Researcher: The target is an LpdD-like chaperone-like domain-containing protein from Paenibacillaceae.

Target sequence: MGTFDDLELKAIRLGLDHLIVITGGAAHVGAASTSFPAANGAIETYTAAVPGHKEHLLTDGLADQISRQLGVTAVVVMGIHYDGLKPEEIEEISRRTERMVDSYIAEIKSANG

Starting minibinder: QKFTDDDLLELVALLFVLSFGDAKKTLYKSKRIIDEKVDDEEERERFERRLLELLDFLKSMFQ

The two are predicted to dock like this:
């Protein structure tokens, strides 16, 4: 087994908008962030988090990135749970989820192209 | 103020998180809000179909 190889991203489209779900380990939902282009051109983000869960630290930035790059509403729901994570492992999870989102954005842009 | 597909996305995600991933509770609460916010019968049916699609997707990702 590779460390964190069970991290998974799947998405569903609703019209122009995206629901993205990222899971890993004993996946229980921990947070959801919604980002969208506001009328003033800025990206606004709203987040709900399960008490004691820290996925919102990742979902905020990921939803913002998707909405900013694609110009649509993006909702990121995350449930990632691994026992005994060290700081460097948390950083690795962050890098992997960012890469997964980068790949998703690139795929969408290629299809729109 | 008109209820939109974006409102549905945010509502479902929020309630799913607040219910600790309970799809039945999310469905029930979401349907009540759709009924309250959407007067048109055809639009309510459309939102309910979308709601079920979103919940099926969420359930497939979480155990």

All structures and outcomes here are computational predictions, not measurements.

The first step is V17Y. In helix 1 of the binder, V17 rests against target A31, A32, A48 and A49. Is the variant predicted to improve on the starting design?

Modeller: No, it is a setback, and the variant has no reliable pose. Tyrosine is probably too bulky for this alanine-lined patch.

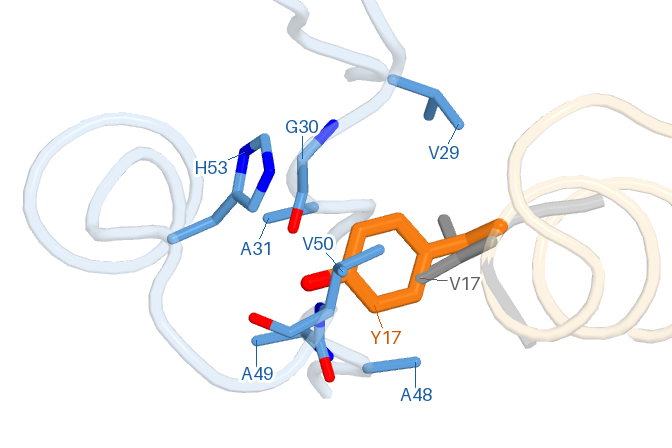
V17Y overlaid on the earlier pose, with the old side chain gray, the new one orange and target residues, including A31, A48 and A49, blue. Only one of the repeated predictions is pictured each time, with dashes for its possible hydrogen bonds; only those that persist from model to model count as bonds in the text.

Researcher: F62Y changes the binder's tail, where F62 contacts target V21, T23, A27, H28, V29, V77, M78 and G79. Is predicted binding tighter?

Modeller: No, less tight, and its placement is uncertain. The added hydroxyl may lack room or a partner in this largely nonpolar pocket.

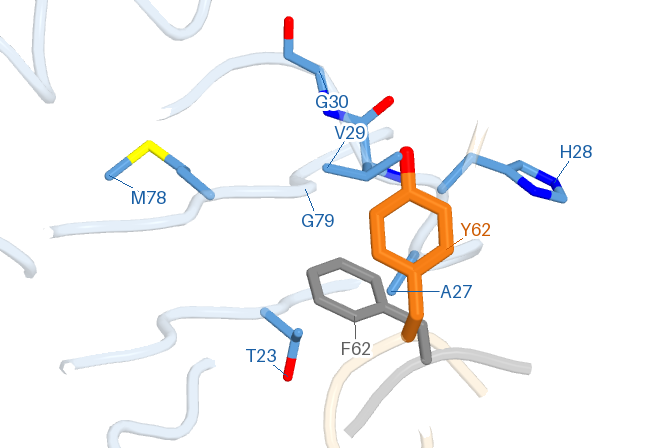
F62Y overlaid on the earlier pose, near target T23, H28 and M78.

Researcher: In helix 3, L58 touches target L19 and V77. Claim: L58W leaves predicted binding about equal. True or false?

Modeller: False; it is far worse, with no dependable pose. Tryptophan likely crowds the target's strands.

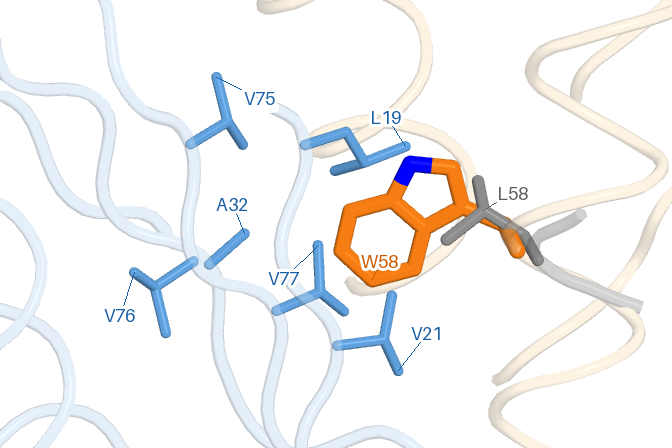
L58W overlaid on the earlier pose, near target L19 and V77.

Researcher: In helix 1, D6 touches and hydrogen-bonds to target T73, close to the like charge of target D17. Does D6R strengthen, weaken or preserve binding?

Modeller: It strengthens it greatly, by this prediction, and becomes the current lead. R6 lies against target F36 and T73. It probably helps by replacing repulsion with a complementary charge and by reaching the aromatic ring.

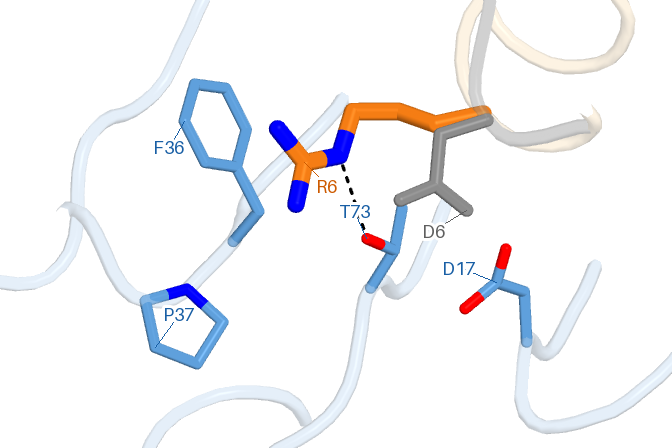
D6R with target D17, F36 and T73.

Researcher: With R6 kept, V17A trims the valine on the target's alanine patch. Does it help predicted binding, or is it a liability?

Modeller: It's a liability. A17 only grazes target V29, A31, A32, A48 and V50, so it seems too small to fill the space.

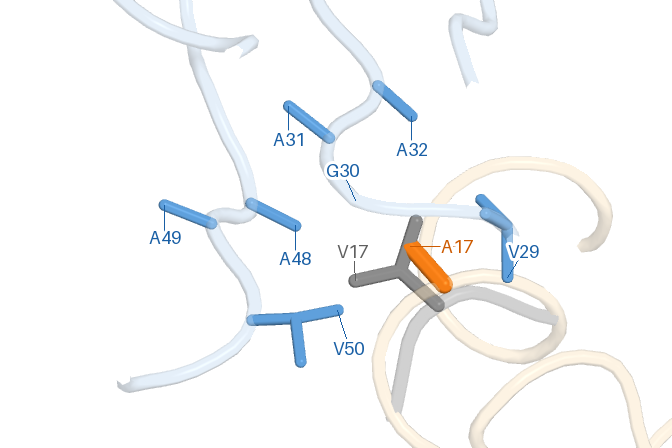
V17A with target A31, A32 and A48.

Researcher: F57T replaces a helix 3 ring lying across target K10, A11, I12, L19 and V21. Is it a predicted improvement on the current lead?

Modeller: No, it falls behind. T57 keeps only target I12. Binder L54 now meets target L19, binder L58 shifts from target L19 to V21, and binder S60 hydrogen-bonds to target K10. These adjustments apparently cannot replace the ring's broad coverage.

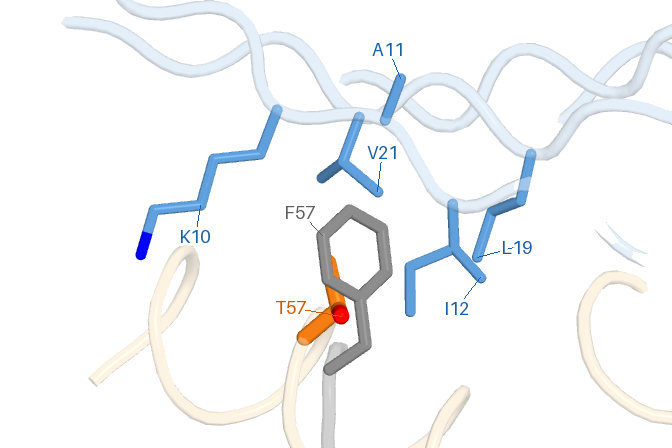
F57T with target K10, I12 and V21.

Researcher: F57Y keeps a ring at that same site. Is it expected to bind more tightly than the current lead?

Modeller: No, much less tightly, and no trustworthy pose emerges. The hydroxyl may be hard to accommodate, so a ring alone seems insufficient.

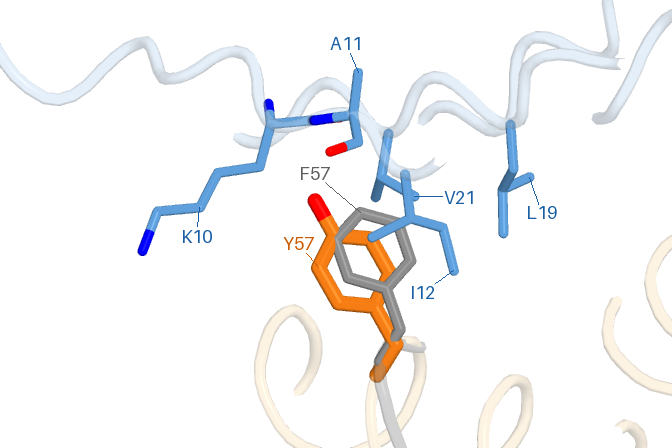
F57Y with target K10, A11 and I12.

Researcher: In helix 3, L54 only brushes target I12, L14 and L19. True or false: L54S and the current lead bind about equally?

Modeller: False; the variant is predicted to bind far worse, with its position unresolved. Such light contacts hardly explain that. Leucine may support the binder's fold or shield the neighbouring nonpolar contacts.

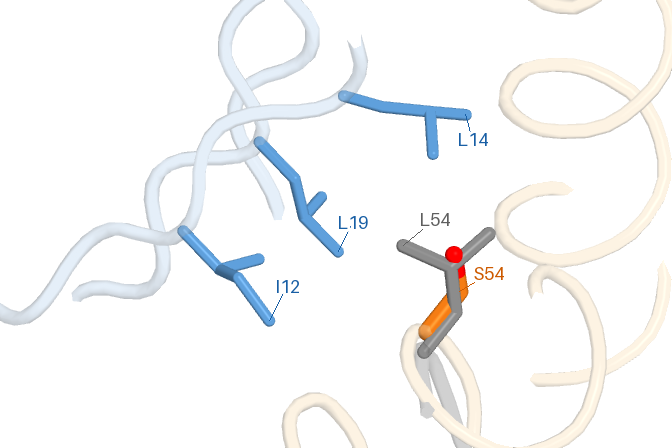
L54S overlaid on the earlier pose, near target I12, L14 and L19.

Researcher: V17F puts phenylalanine where valine meets the target's alanines. What is your estimate: stronger, weaker or preserved binding?

Modeller: Much weaker, as modelled, and without a reliable pose. Alongside tyrosine and alanine, this suggests a site that selects closely for size.

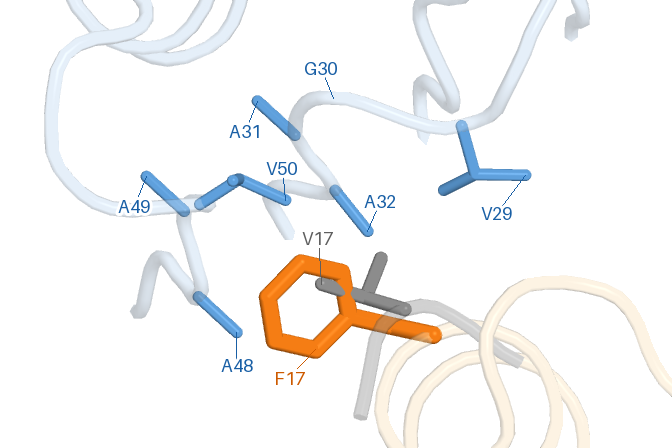
V17F with target A31, A32, A48 and A49.

Researcher: In helix 1, A13 lightly touches target A32, V75 and V77. Is A13E a help or a liability?

Modeller: A severe predicted liability, leaving the binding arrangement unclear. It likely forces a larger, charged group into a tight nonpolar space.

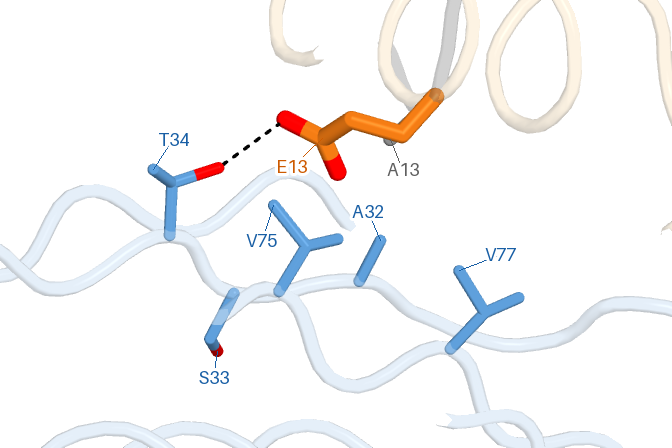
A13E with target A32, V75 and V77.

Researcher: The binder's loop residue G21 just grazes target V29. Claim: G21F makes little difference to binding. True or false?

Modeller: False; computed binding is far worse, and the pose is uncertain. The loop may need glycine's backbone freedom, or lack room for a ring.

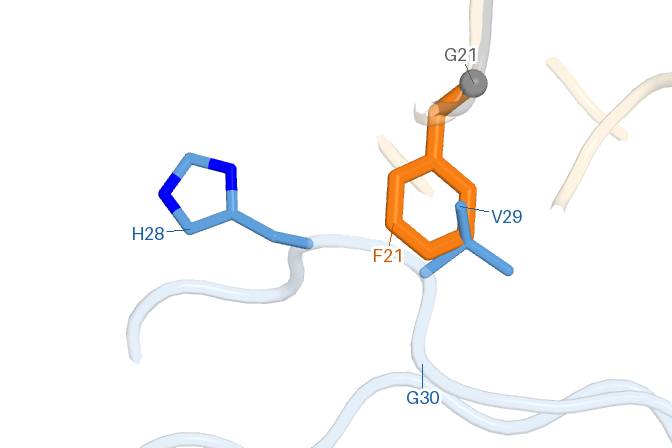
G21F overlaid on the earlier pose, near target H28, V29 and G30.

Researcher: F62M removes the ring from the target pocket around V21, V29 and V77. Is that predicted to beat the current lead?

Modeller: No, it falls far behind. M62 touches target T23, H28, V29 and G79 but loses V21, A27, V77 and M78. A flexible chain apparently cannot fill the pocket as the flat ring does.

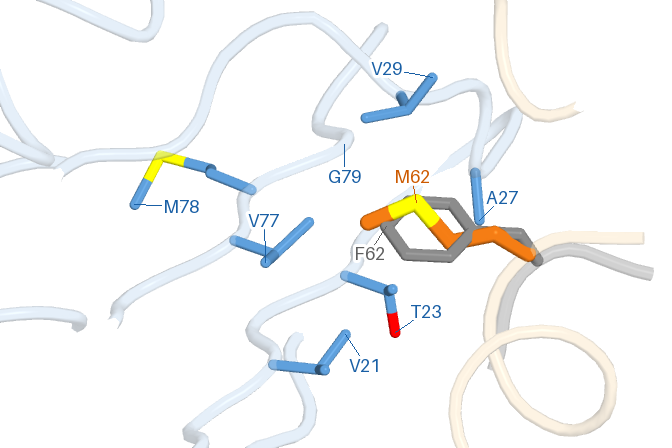
F62M with target V21, T23, V29 and V77.

Researcher: R6I replaces the arginine resting on target F36 and T73. Is modelled binding tighter?

Modeller: No, much less tight. I6 retains only target T73. Simply having no acid here seems insufficient; arginine's reach, its charge or both probably matter.

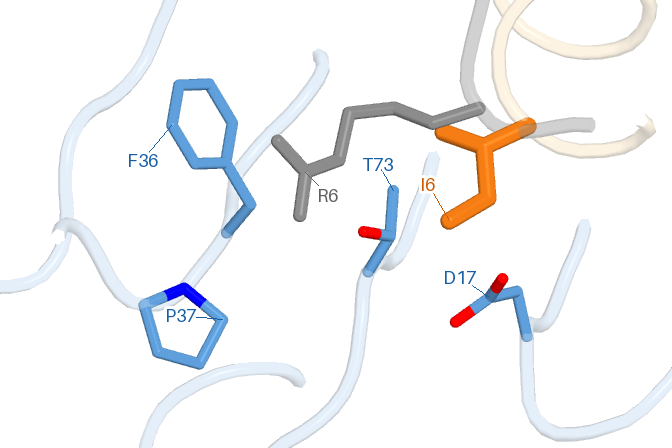
R6I with target D17, F36 and T73.

Researcher: In the binder's loop, F20 leans on target V50. Does F20N help predicted binding or hurt it?

Modeller: Neither; it's about neutral, and the current lead stays. N20 trades that contact for a backbone hydrogen bond with target H28, which may offset the loss.

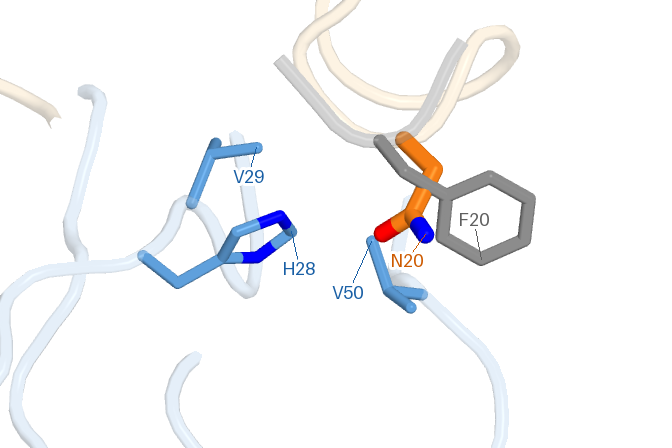
F20N with target H28, V29 and V50.

Researcher: F20E replaces the same ring beside target V50 with an acid. True or false: binding stays about equal?

Modeller: False; it is predicted to bind better, so E20 joins R6 in the current lead. E20 still touches target V50, so the contacts don't explain the gain. Perhaps its carbon stem preserves packing while its charged tip suits the solvent.

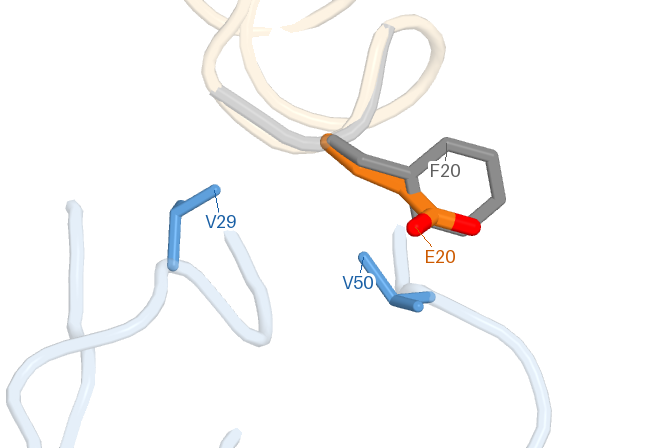
F20E with target V29 and V50.

Researcher: F57M swaps out the ring spanning target K10, A11, I12, L19 and V21. Would you expect it to strengthen, weaken or preserve binding?

Modeller: Weaken it sharply, by this prediction. M57 holds only target I12, while binder D5 loses target L14 and binder E20 loses target V50. Hydrophobicity without phenylalanine's shape seems inadequate.

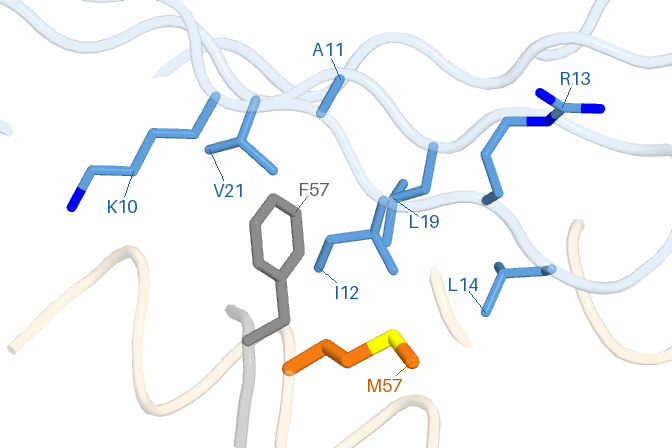
F57M with target I12, L14, L19 and V21.

Researcher: F62Q puts an amide where the ring now contacts target V21, T23, A27, H28, V29, V77 and M78. Is an improvement predicted?

Modeller: No, a large decline. Q62 makes no lasting contact. Binder R6 gains a hydrogen bond to target T73, but binder E20 and M61 lose target V50 and E8, respectively. Glutamine probably lacks both the shape and the nonpolar surface this pocket favors.

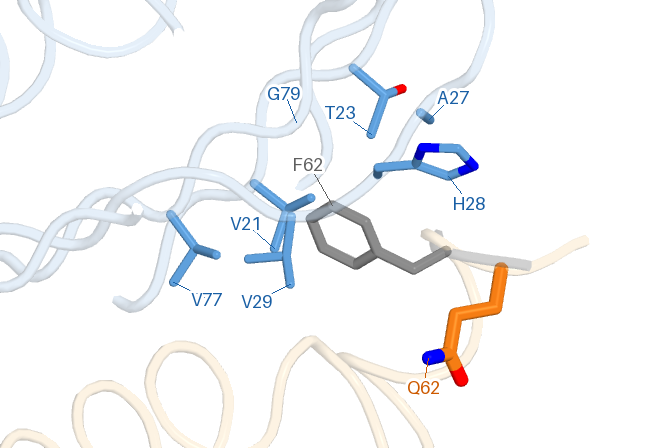
F62Q with target V21, V29 and V77.

Researcher: The binder's L14, in helix 1, scarcely reaches target A48. Does L14R bind more tightly than the current lead?

Modeller: Yes, more tightly in the prediction, and it is carried forward with R6 and E20. R14 settles against target A48, and binder R6 gains a hydrogen bond to target T73. Arginine's longer stem may supply packing while leaving its charge exposed.

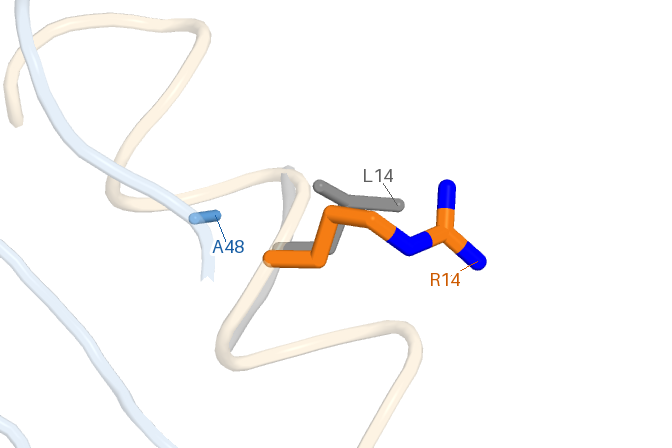
Binder L14R with target A48.

Researcher: L58V shortens the leucine touching target L19 and V77. Is it a benefit or a liability?

Modeller: Neither; predicted binding is about the same, so L58 stays. V58 keeps target L19 but loses V77, while binder F62 picks up target G79. The site seems to tolerate a little less bulk far better than tryptophan's excess.

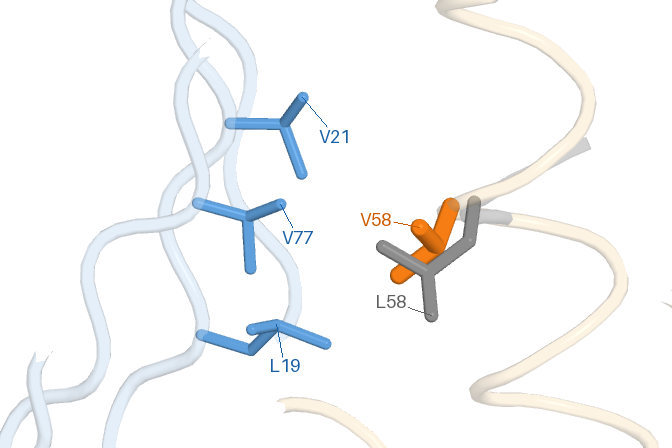
L58V with target L19, V21 and V77.

Researcher: Which design ranks best overall?

Modeller: The one carrying D6R, L14R and F20E. It is predicted to bind far better than the start, and its interface is modelled with confidence.

Its sequence: QKFTDRDLLELVARLFVLSEGDAKKTLYKSKRIIDEKVDDEEERERFERRLLELLDFLKSMFQ

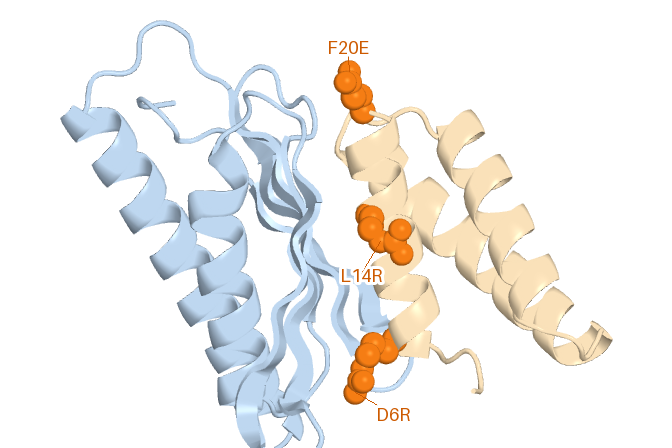
The final complex, with the target pale blue, the binder pale orange and the side chains changed by D6R, L14R and F20E as orange spheres.

Researcher: What does this target want from a binder?

Modeller: The predictions favor a closely fitted nonpolar centre. Binder F57 covers the target's strands around I12 and L19, F62 fills the pocket by target V29 and V77, and V17 fits the alanine patch. Every replacement tried at those positions does worse. Binder L9, F16 and M61 also make contacts, though they go untested. Position 58 accepts leucine or valine, and A13, G21 and L54 are best kept despite their light contacts.

Around that centre, the predictions favor long, charged side chains: arginine at 6 near target F36 and D17, arginine at 14 against target A48, and glutamate at 20 beside target V50. They argue against aspartate or isoleucine at 6, glutamate at 13, serine at 54, large rings at 17, 21 or 58, and even an added hydroxyl on F57 or F62.